The target is an anti-sigma factor antagonist from an unclassified Rhodococcus: MNRNHDTRSVEVTTARDGSVLIVSVRGDLDLDSTPMLTAALDRALSQTMPSAVIVDLTEVAFLSSTGMTALIDTHRRIGALAVVSNGPATTRPLMLVGLDEMLSLHADLDTALAAVSS

The starting binder is a nanobody: EVQLVESGGGLVQPGGSLRLSCAASGFTLSDYFMSWVRQAPGKGLEWVSYILQRVDWTNYADSVKGRFTISRDNSKNTLYLQMNSLRAEDTASYYCARHDDSFDDPDVWGQGTLVTVSS

Predicted starting complex, target first:
Amino acid sequence: MNRNHDTRSVEVTTARDGSVLIVSVRGDLDLDSTPMLTAALDRALSQTMPSAVIVDLTEVAFLSSTGMTALIDTHRRIGALAVVSNGPATTRPLMLVGLDEMLSLHADLDTALAAVSS
Amino acid sequence: EVQLVESGGGLVQPGGSLRLSCAASGFTLSDYFMSWVRQAPGKGLEWVSYILQRVDWTNYADSVKGRFTISRDNSKNTLYLQMNSLRAEDTASYYCARHDDSFDDPDVWGQGTLVTVSS
Repeated sequence: MNRNHDTRSVEVTTARDGSVLIVSVRGDLDLDSTPMLTAALDRALSQTMPSAVIVDLTEVAFLSSTGMTALIDTHRRIGALAVVSNGPATTRPLMLVGLDEMLSLHADLDTALAAVSS
Repeated sequence: EVQLVESGGGLVQPGGSLRLSCAASGFTLSDYFMSWVRQAPGKGLEWVSYILQRVDWTNYADSVKGRFTISRDNSKNTLYLQMNSLRAEDTASYYCARHDDSFDDPDVWGQGTLVTVSS
């Protein structure tokens, strides 16, 4: 879906659960909006390196190839990346590119937290 | 003018190898999600392989994993498909395709190059 309604098509929030960084994304992750995700990650990682990162995509309506490239880059930086995805807008593209095999992919935040805390 | 031109198809025996090329013009190939798609005679389109923009992340259809390798040469603005251990079922016209930021339908297609695997 191509929506050009303003310059803020995505919301990115961060939180810490112990040493785990949780990055929650709402809206579209496309060419124009993905820099907000990478900026939030850069900011959080410059403060204290987490033991793992969870990117929660459950509120993402559109996940583009640019967005998936950012997930790959994040995985290469940190190594312990889990992704929460439970709808067709995010799960289908992740499976198409084979990121479901590389990333720790989970249907909900609780299972992602359990996986990265082991 | 944005264009993709495939080459390298031909007749090859089972177990043989071919390398397909896709020369891109009018755009920078590494800025786009690129794929190879094939169509066997009288059949529908089958996705073969893709490569993401900027990164060398690739994936393959199960039917070709371990035998085919997608790559690109940014200095030549060219996409490649190395096909090894070819089988009769690989006989098809092979197309390279450019995608926008979406994974749905490609926005640019090449003309195709025919690969025939036959004894």

The site centres on the target's helical stretch from S65 to R76, flanked by loop residues L31, F62 and S64 and a largely hydrophobic patch from P93 to M102. All structures and binding outcomes here are predictions from modelling, not measurements.

Numbering is sequential along each chain, not by an antibody scheme. Substitutions are always in the binder, and the parent is the best design so far.

## Mutant 1

Is D104E, in CDR3, bad news for modelled binding?

Prediction: Neither good nor bad, so the parent stays. Neither acid makes a lasting target contact, and the longer side chain keeps the same charge.

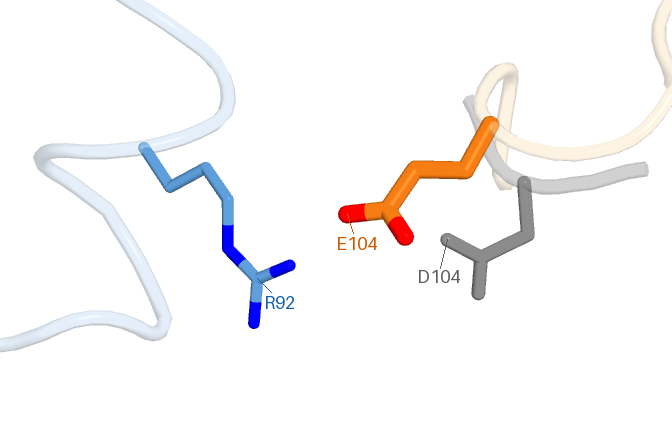
D104E near target R92, with the old side chain gray, the new one orange and target residues blue. Only one of the repeated predictions is pictured each time, with dashes for its possible hydrogen bonds; the text follows the consensus of the predictions, so the two can differ.

## Mutant 2

Is a colleague right to expect F103V, in CDR3, to bind more poorly than the parent?

Prediction: No, it binds more strongly and becomes the parent. The phenylalanine packs against target S65, M68, P93, L96 and V97, while valine keeps only P93 and L96. The contacts do not explain the gain, though a smaller hydrophobic group may fit more easily.

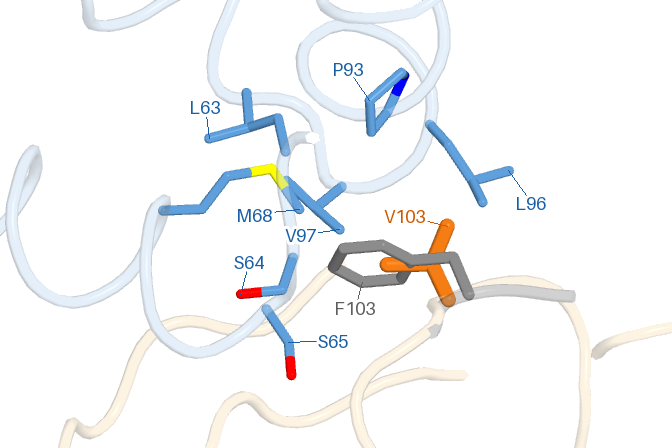
F103V with target S65, M68, P93, L96 and V97.

## Mutant 3

What does L29I+L52I+V55N do to the modelled interaction?

Prediction: It loosens it. Position 29 stays off the target. In CDR2, I52 packs against target M68, T69 and I72, where leucine made only glancing contacts, and N55 trades packing on T69 for a hydrogen bond to D73. However, binder N59 loses its hold on target L96 and V97, which may outweigh those gains.

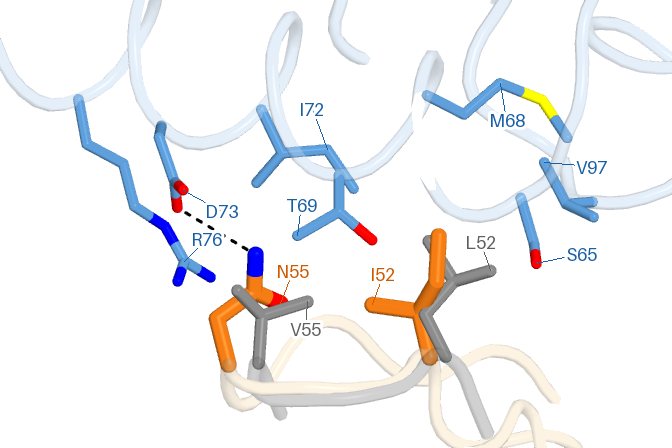
L52I and V55N with target M68, T69, I72 and D73.

## Mutant 4

Is W57L, in CDR2, predicted to bind more tightly than the parent?

Prediction: No, binding is weaker. Leucine still meets target I72, L99 and M102, but loses G98 and the hydrogen bond to the V97 backbone. Tryptophan probably suits this patch because it combines a broad hydrophobic face with an NH donor.

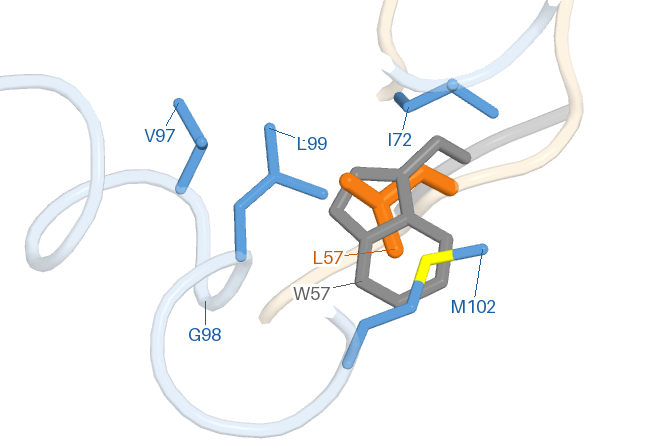
W57L with target I72, V97, G98, L99 and M102.

## Mutant 5

Will S102W, in CDR3, let the binder engage the target more strongly in the model?

Prediction: No, less strongly. Serine only brushes target F62, whereas tryptophan packs against it. That contact does not explain the loss, but the bulk may strain the loop.

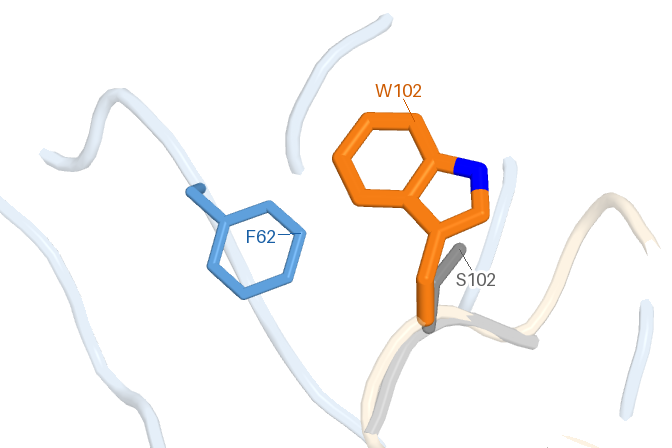
S102W beside target F62.

## Mutant 6

Is L29I alone, in CDR1, bad news for predicted binding?

Prediction: Neither good nor bad, and the parent stays. Neither isomer has a stable contact with the target.

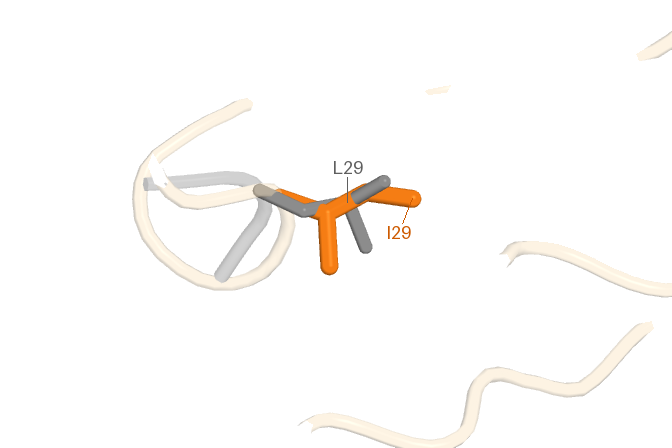
L29I, with no target residue close enough to draw.

## Mutant 7

Is it true that Q53L+V55N, in CDR2, is predicted to bind more poorly than the parent?

Prediction: Yes. Q53 hydrogen-bonds to target S65 and T66, which leucine's side chain cannot do. N55 gives up valine's packing on T69, and binder N59 loses its bond to the target's L96 backbone. Any of these losses could contribute.

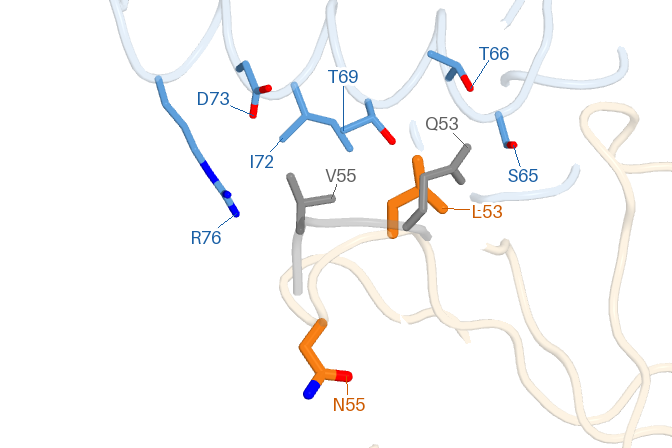
Q53L and V55N with target S65, T66 and T69.

## Mutant 8

What does L52P+N59R+D101W do to the modelled interaction?

Prediction: It loosens it greatly, and no reliable pose emerges. In the parent, CDR3's D101 hydrogen-bonds to target L31, S64, S65 and T66 at the start of the helix, a natural place for a carboxylate. Losing it is a plausible cause, but proline may also distort CDR2, and arginine may not fit where N59 meets target L96.

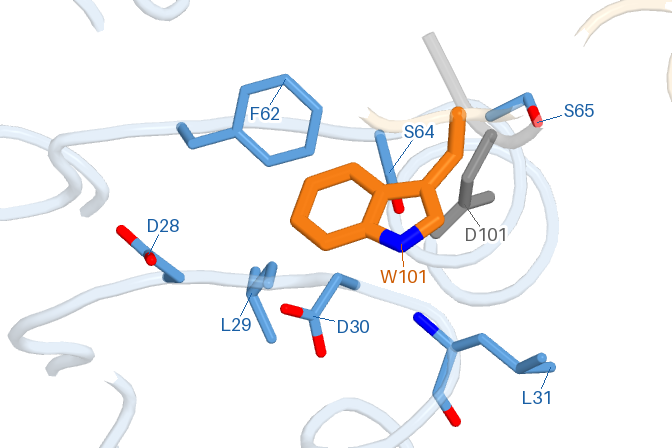
D101W laid onto the parent's pose, with target L31, F62, S64 and S65.

## Mutant 9

Does Q53Y bind more tightly than the parent in the model?

Prediction: No, binding is weaker. Tyrosine merely grazes target T66 and T69, and glutamine's hydrogen bonds to S65 and T66 vanish. This single substitution suggests that the slender amide suits these hydroxyl-bearing residues.

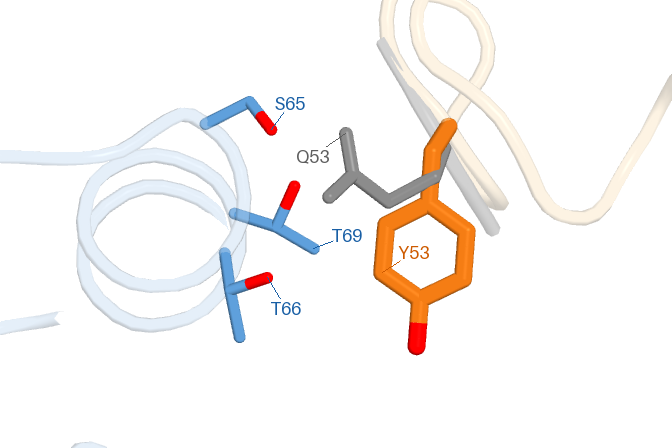
Q53Y with target S65, T66 and T69.

## Mutant 10

Will L52I+Q53L make the predicted engagement stronger?

Prediction: No, weaker. I52 touches the target only lightly, and L53 has no lasting contact. Binder V55 picks up target I72 and R76, apparently too little to offset the missing Q53 hydrogen bonds.

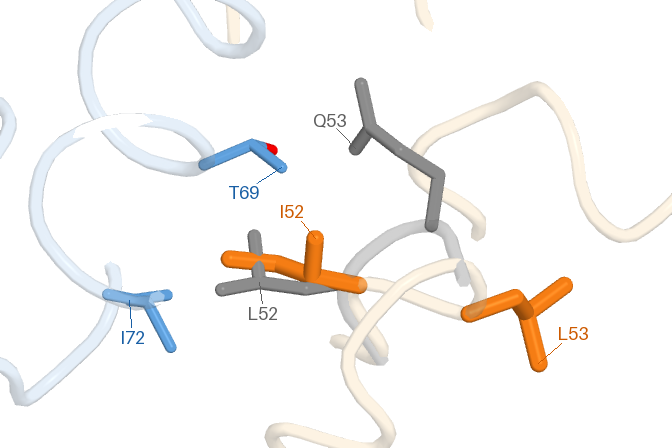
L52I and Q53L near target T69 and I72, with the parent laid onto the new pose.

## Mutant 11

Is N59D, in CDR2, bad news for computed binding?

Prediction: Yes, it is bad news. Aspartate keeps the packing on target V97 but loses the hydrogen bond to the L96 backbone. The likely reason is that an amide can donate to a backbone carbonyl, while a carboxylate cannot.

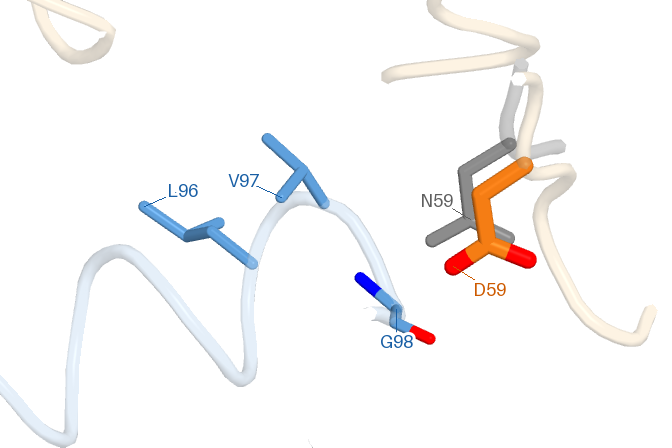
N59D with target L96, V97 and G98.

## Mutant 12

Is a colleague right to expect L52I+V55N+D100T to bind more poorly than the parent?

Prediction: No, it binds more strongly, and all three substitutions carry forward. I52 firms up leucine's light contact by packing against target M68 and I72. N55 lies only loosely along the helix, but neighbouring binder D56 gains a salt bridge with target R76. In CDR3, T100 brushes target S65, where aspartate had no steady partner. Mutant 3 shares L52I+V55N yet fares worse, hinting that D100T matters, although it is never tested alone.

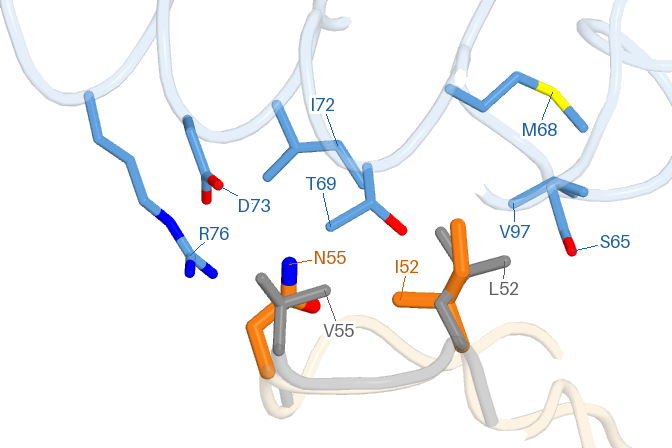
L52I and V55N with target M68, T69, I72, D73 and R76.

## Mutant 13

What does Q53K+V103Y do to the predicted interaction?

Prediction: It loosens it greatly. Lysine keeps a hydrogen bond to target T66 but loses S65. Tyrosine, unlike the parent's valine, reaches M68 and L96 but leaves S65. The salt bridges from binder D56 to target R76 and from binder D104 to target R92 both disappear, suggesting a disturbance beyond the two positions.

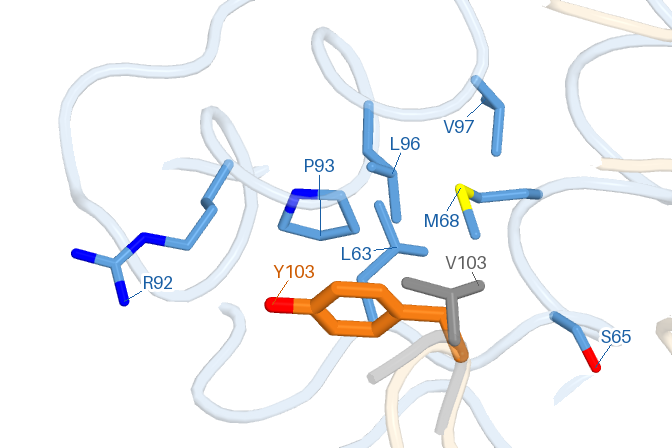
V103Y with target S65, M68, R92, P93 and L96.

## Mutant 14

Is Q53P+N55V predicted to bind more tightly than the parent?

Prediction: No, binding is weaker. V55 packs against target T69 and I72, and P53 touches S65 and makes a backbone hydrogen bond to T69. Glutamine's bonds to S65 and T66 are gone, however, and the added packing seems not to compensate.

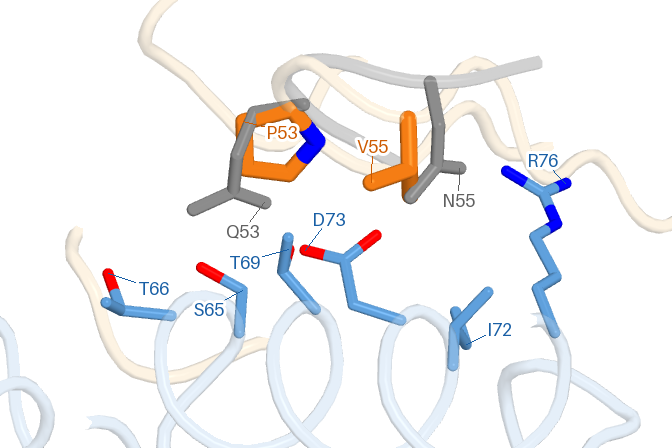
Q53P and N55V with target S65, T66, T69 and I72.

## Mutant 15

Will T100N+D104L give stronger engagement in the model?

Prediction: No, weaker. N100 gains a backbone hydrogen bond to target S65, but L104 can only rest against R92, with which this parent's D104 forms a salt bridge. The lost charge pair is a plausible cause, though the substitutions are not separated.

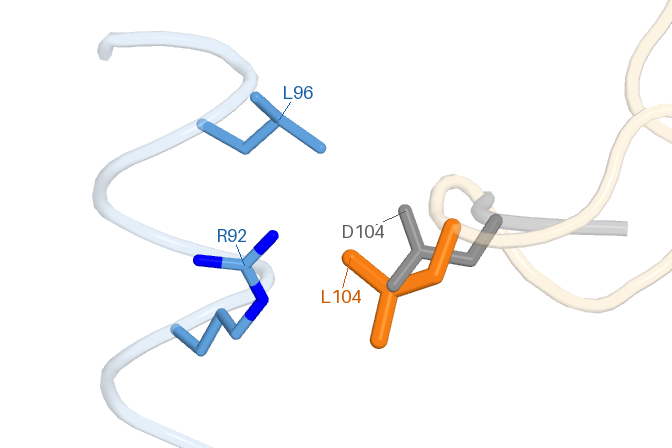
D104L with target R92 and L96.

## Mutant 16

Is I52L+N55V+V103F bad news for predicted binding?

Prediction: Yes, it is bad news. These reversions leave only D100T from the earlier changes. V55 and F103 regain their original packing, but L52 loses isoleucine's firm contact with target M68 and I72, and binder D56 parts from target R76. T100 alone evidently cannot sustain the gains.

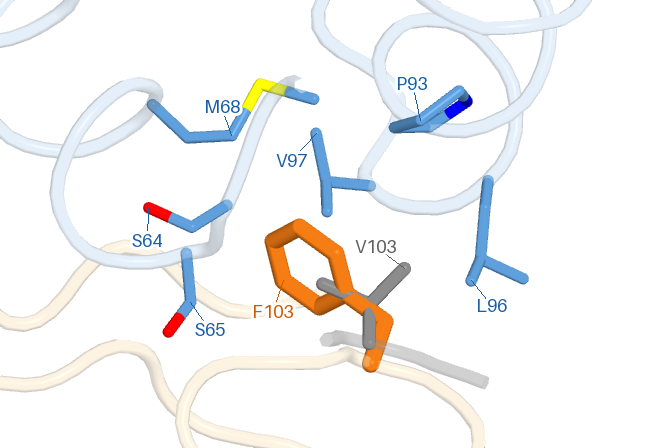
V103F with target S65, M68, P93, L96 and V97.

## Mutant 17

Is it true that I52S+D101Y+V103T is predicted to bind more poorly than the parent?

Prediction: Yes, far more poorly, with no dependable pose. Two hydrophobic side chains become polar, and the carboxylate at the start of the target helix is removed. As in mutant 8, D101 becomes aromatic, which points to its importance without isolating it.

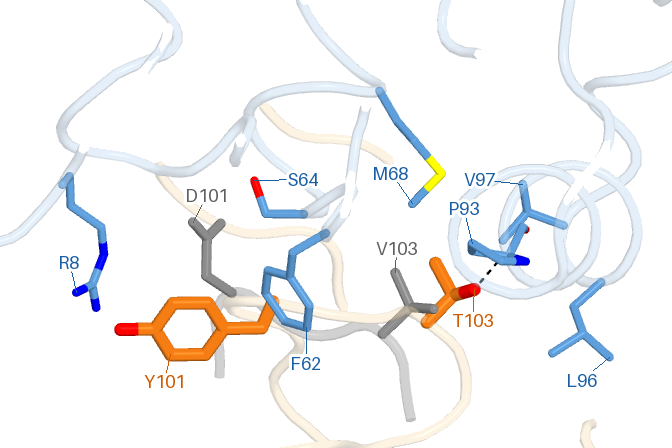
D101Y and V103T with target F62, S64, M68, P93, L96 and V97.

## Mutant 18

What does F33L+Y50L do to the modelled interaction?

Prediction: It tightens it greatly, and both substitutions are kept. In CDR1, L33 retains target S65 but gives up V97. In CDR2, L50 skims L96 and V97, much as tyrosine skims L96. Meanwhile, binder I52 gains packing on target S65 and T69, and binder Q53 on T69. Trimming the two rings may let CDR2 settle against the helix, but neither substitution can take the credit alone.

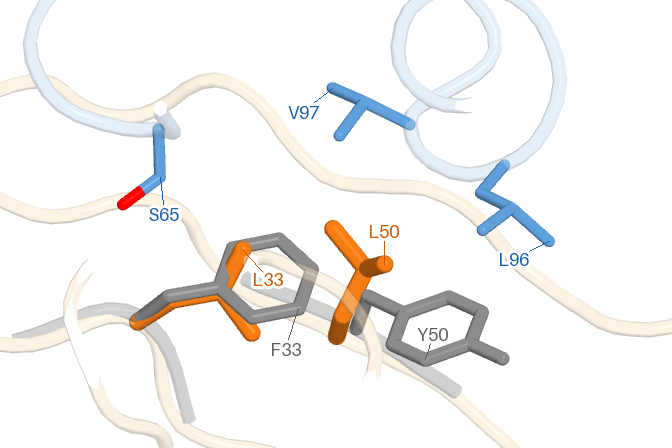
F33L and Y50L with target S65, L96 and V97.

## What the target wants

The best design is mutant 18, which carries F33L+Y50L+L52I+V55N+D100T+F103V and is predicted to bind far better than the starting nanobody: EVQLVESGGGLVQPGGSLRLSCAASGFTLSDYLMSWVRQAPGKGLEWVSLIIQRNDWTNYADSVKGRFTISRDNSKNTLYLQMNSLRAEDTASYYCARHTDSVDDPDVWGQGTLVTVSS

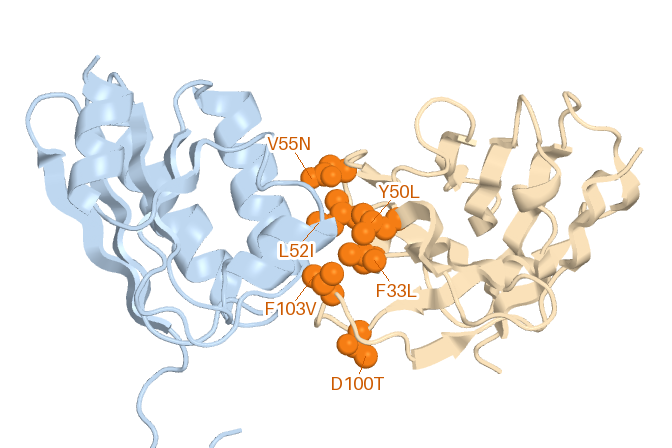
The final complex, with the target pale blue, the binder pale orange and side chains that differ from the start as orange spheres.

The predictions favor precise polar contacts at the start of the target helix: an aspartate at binder 101 for L31 and S64 to T66, and a glutamine at 53 for S65 and T66. Along the target's hydrophobic patch, they favor tryptophan at 57 and a hydrogen-bond donor, asparagine, at 59, each also bonding to the target backbone.

Around these, moderate aliphatic side chains fare best: valine at 103, isoleucine at 52 against target M68 and I72, and the leucine pair at 33 and 50. In the final model, binder R54, D56 and D104 pair with the oppositely charged target D73, R76 and R92, and binder N55 hydrogen-bonds to D73.

The predictions argue against replacing Q53 or D101, shrinking W57, making 59 acidic, or putting bulky rings at 102 or 103. Extra packing that comes at the cost of a well-placed hydrogen bond or salt bridge is generally a poor trade here.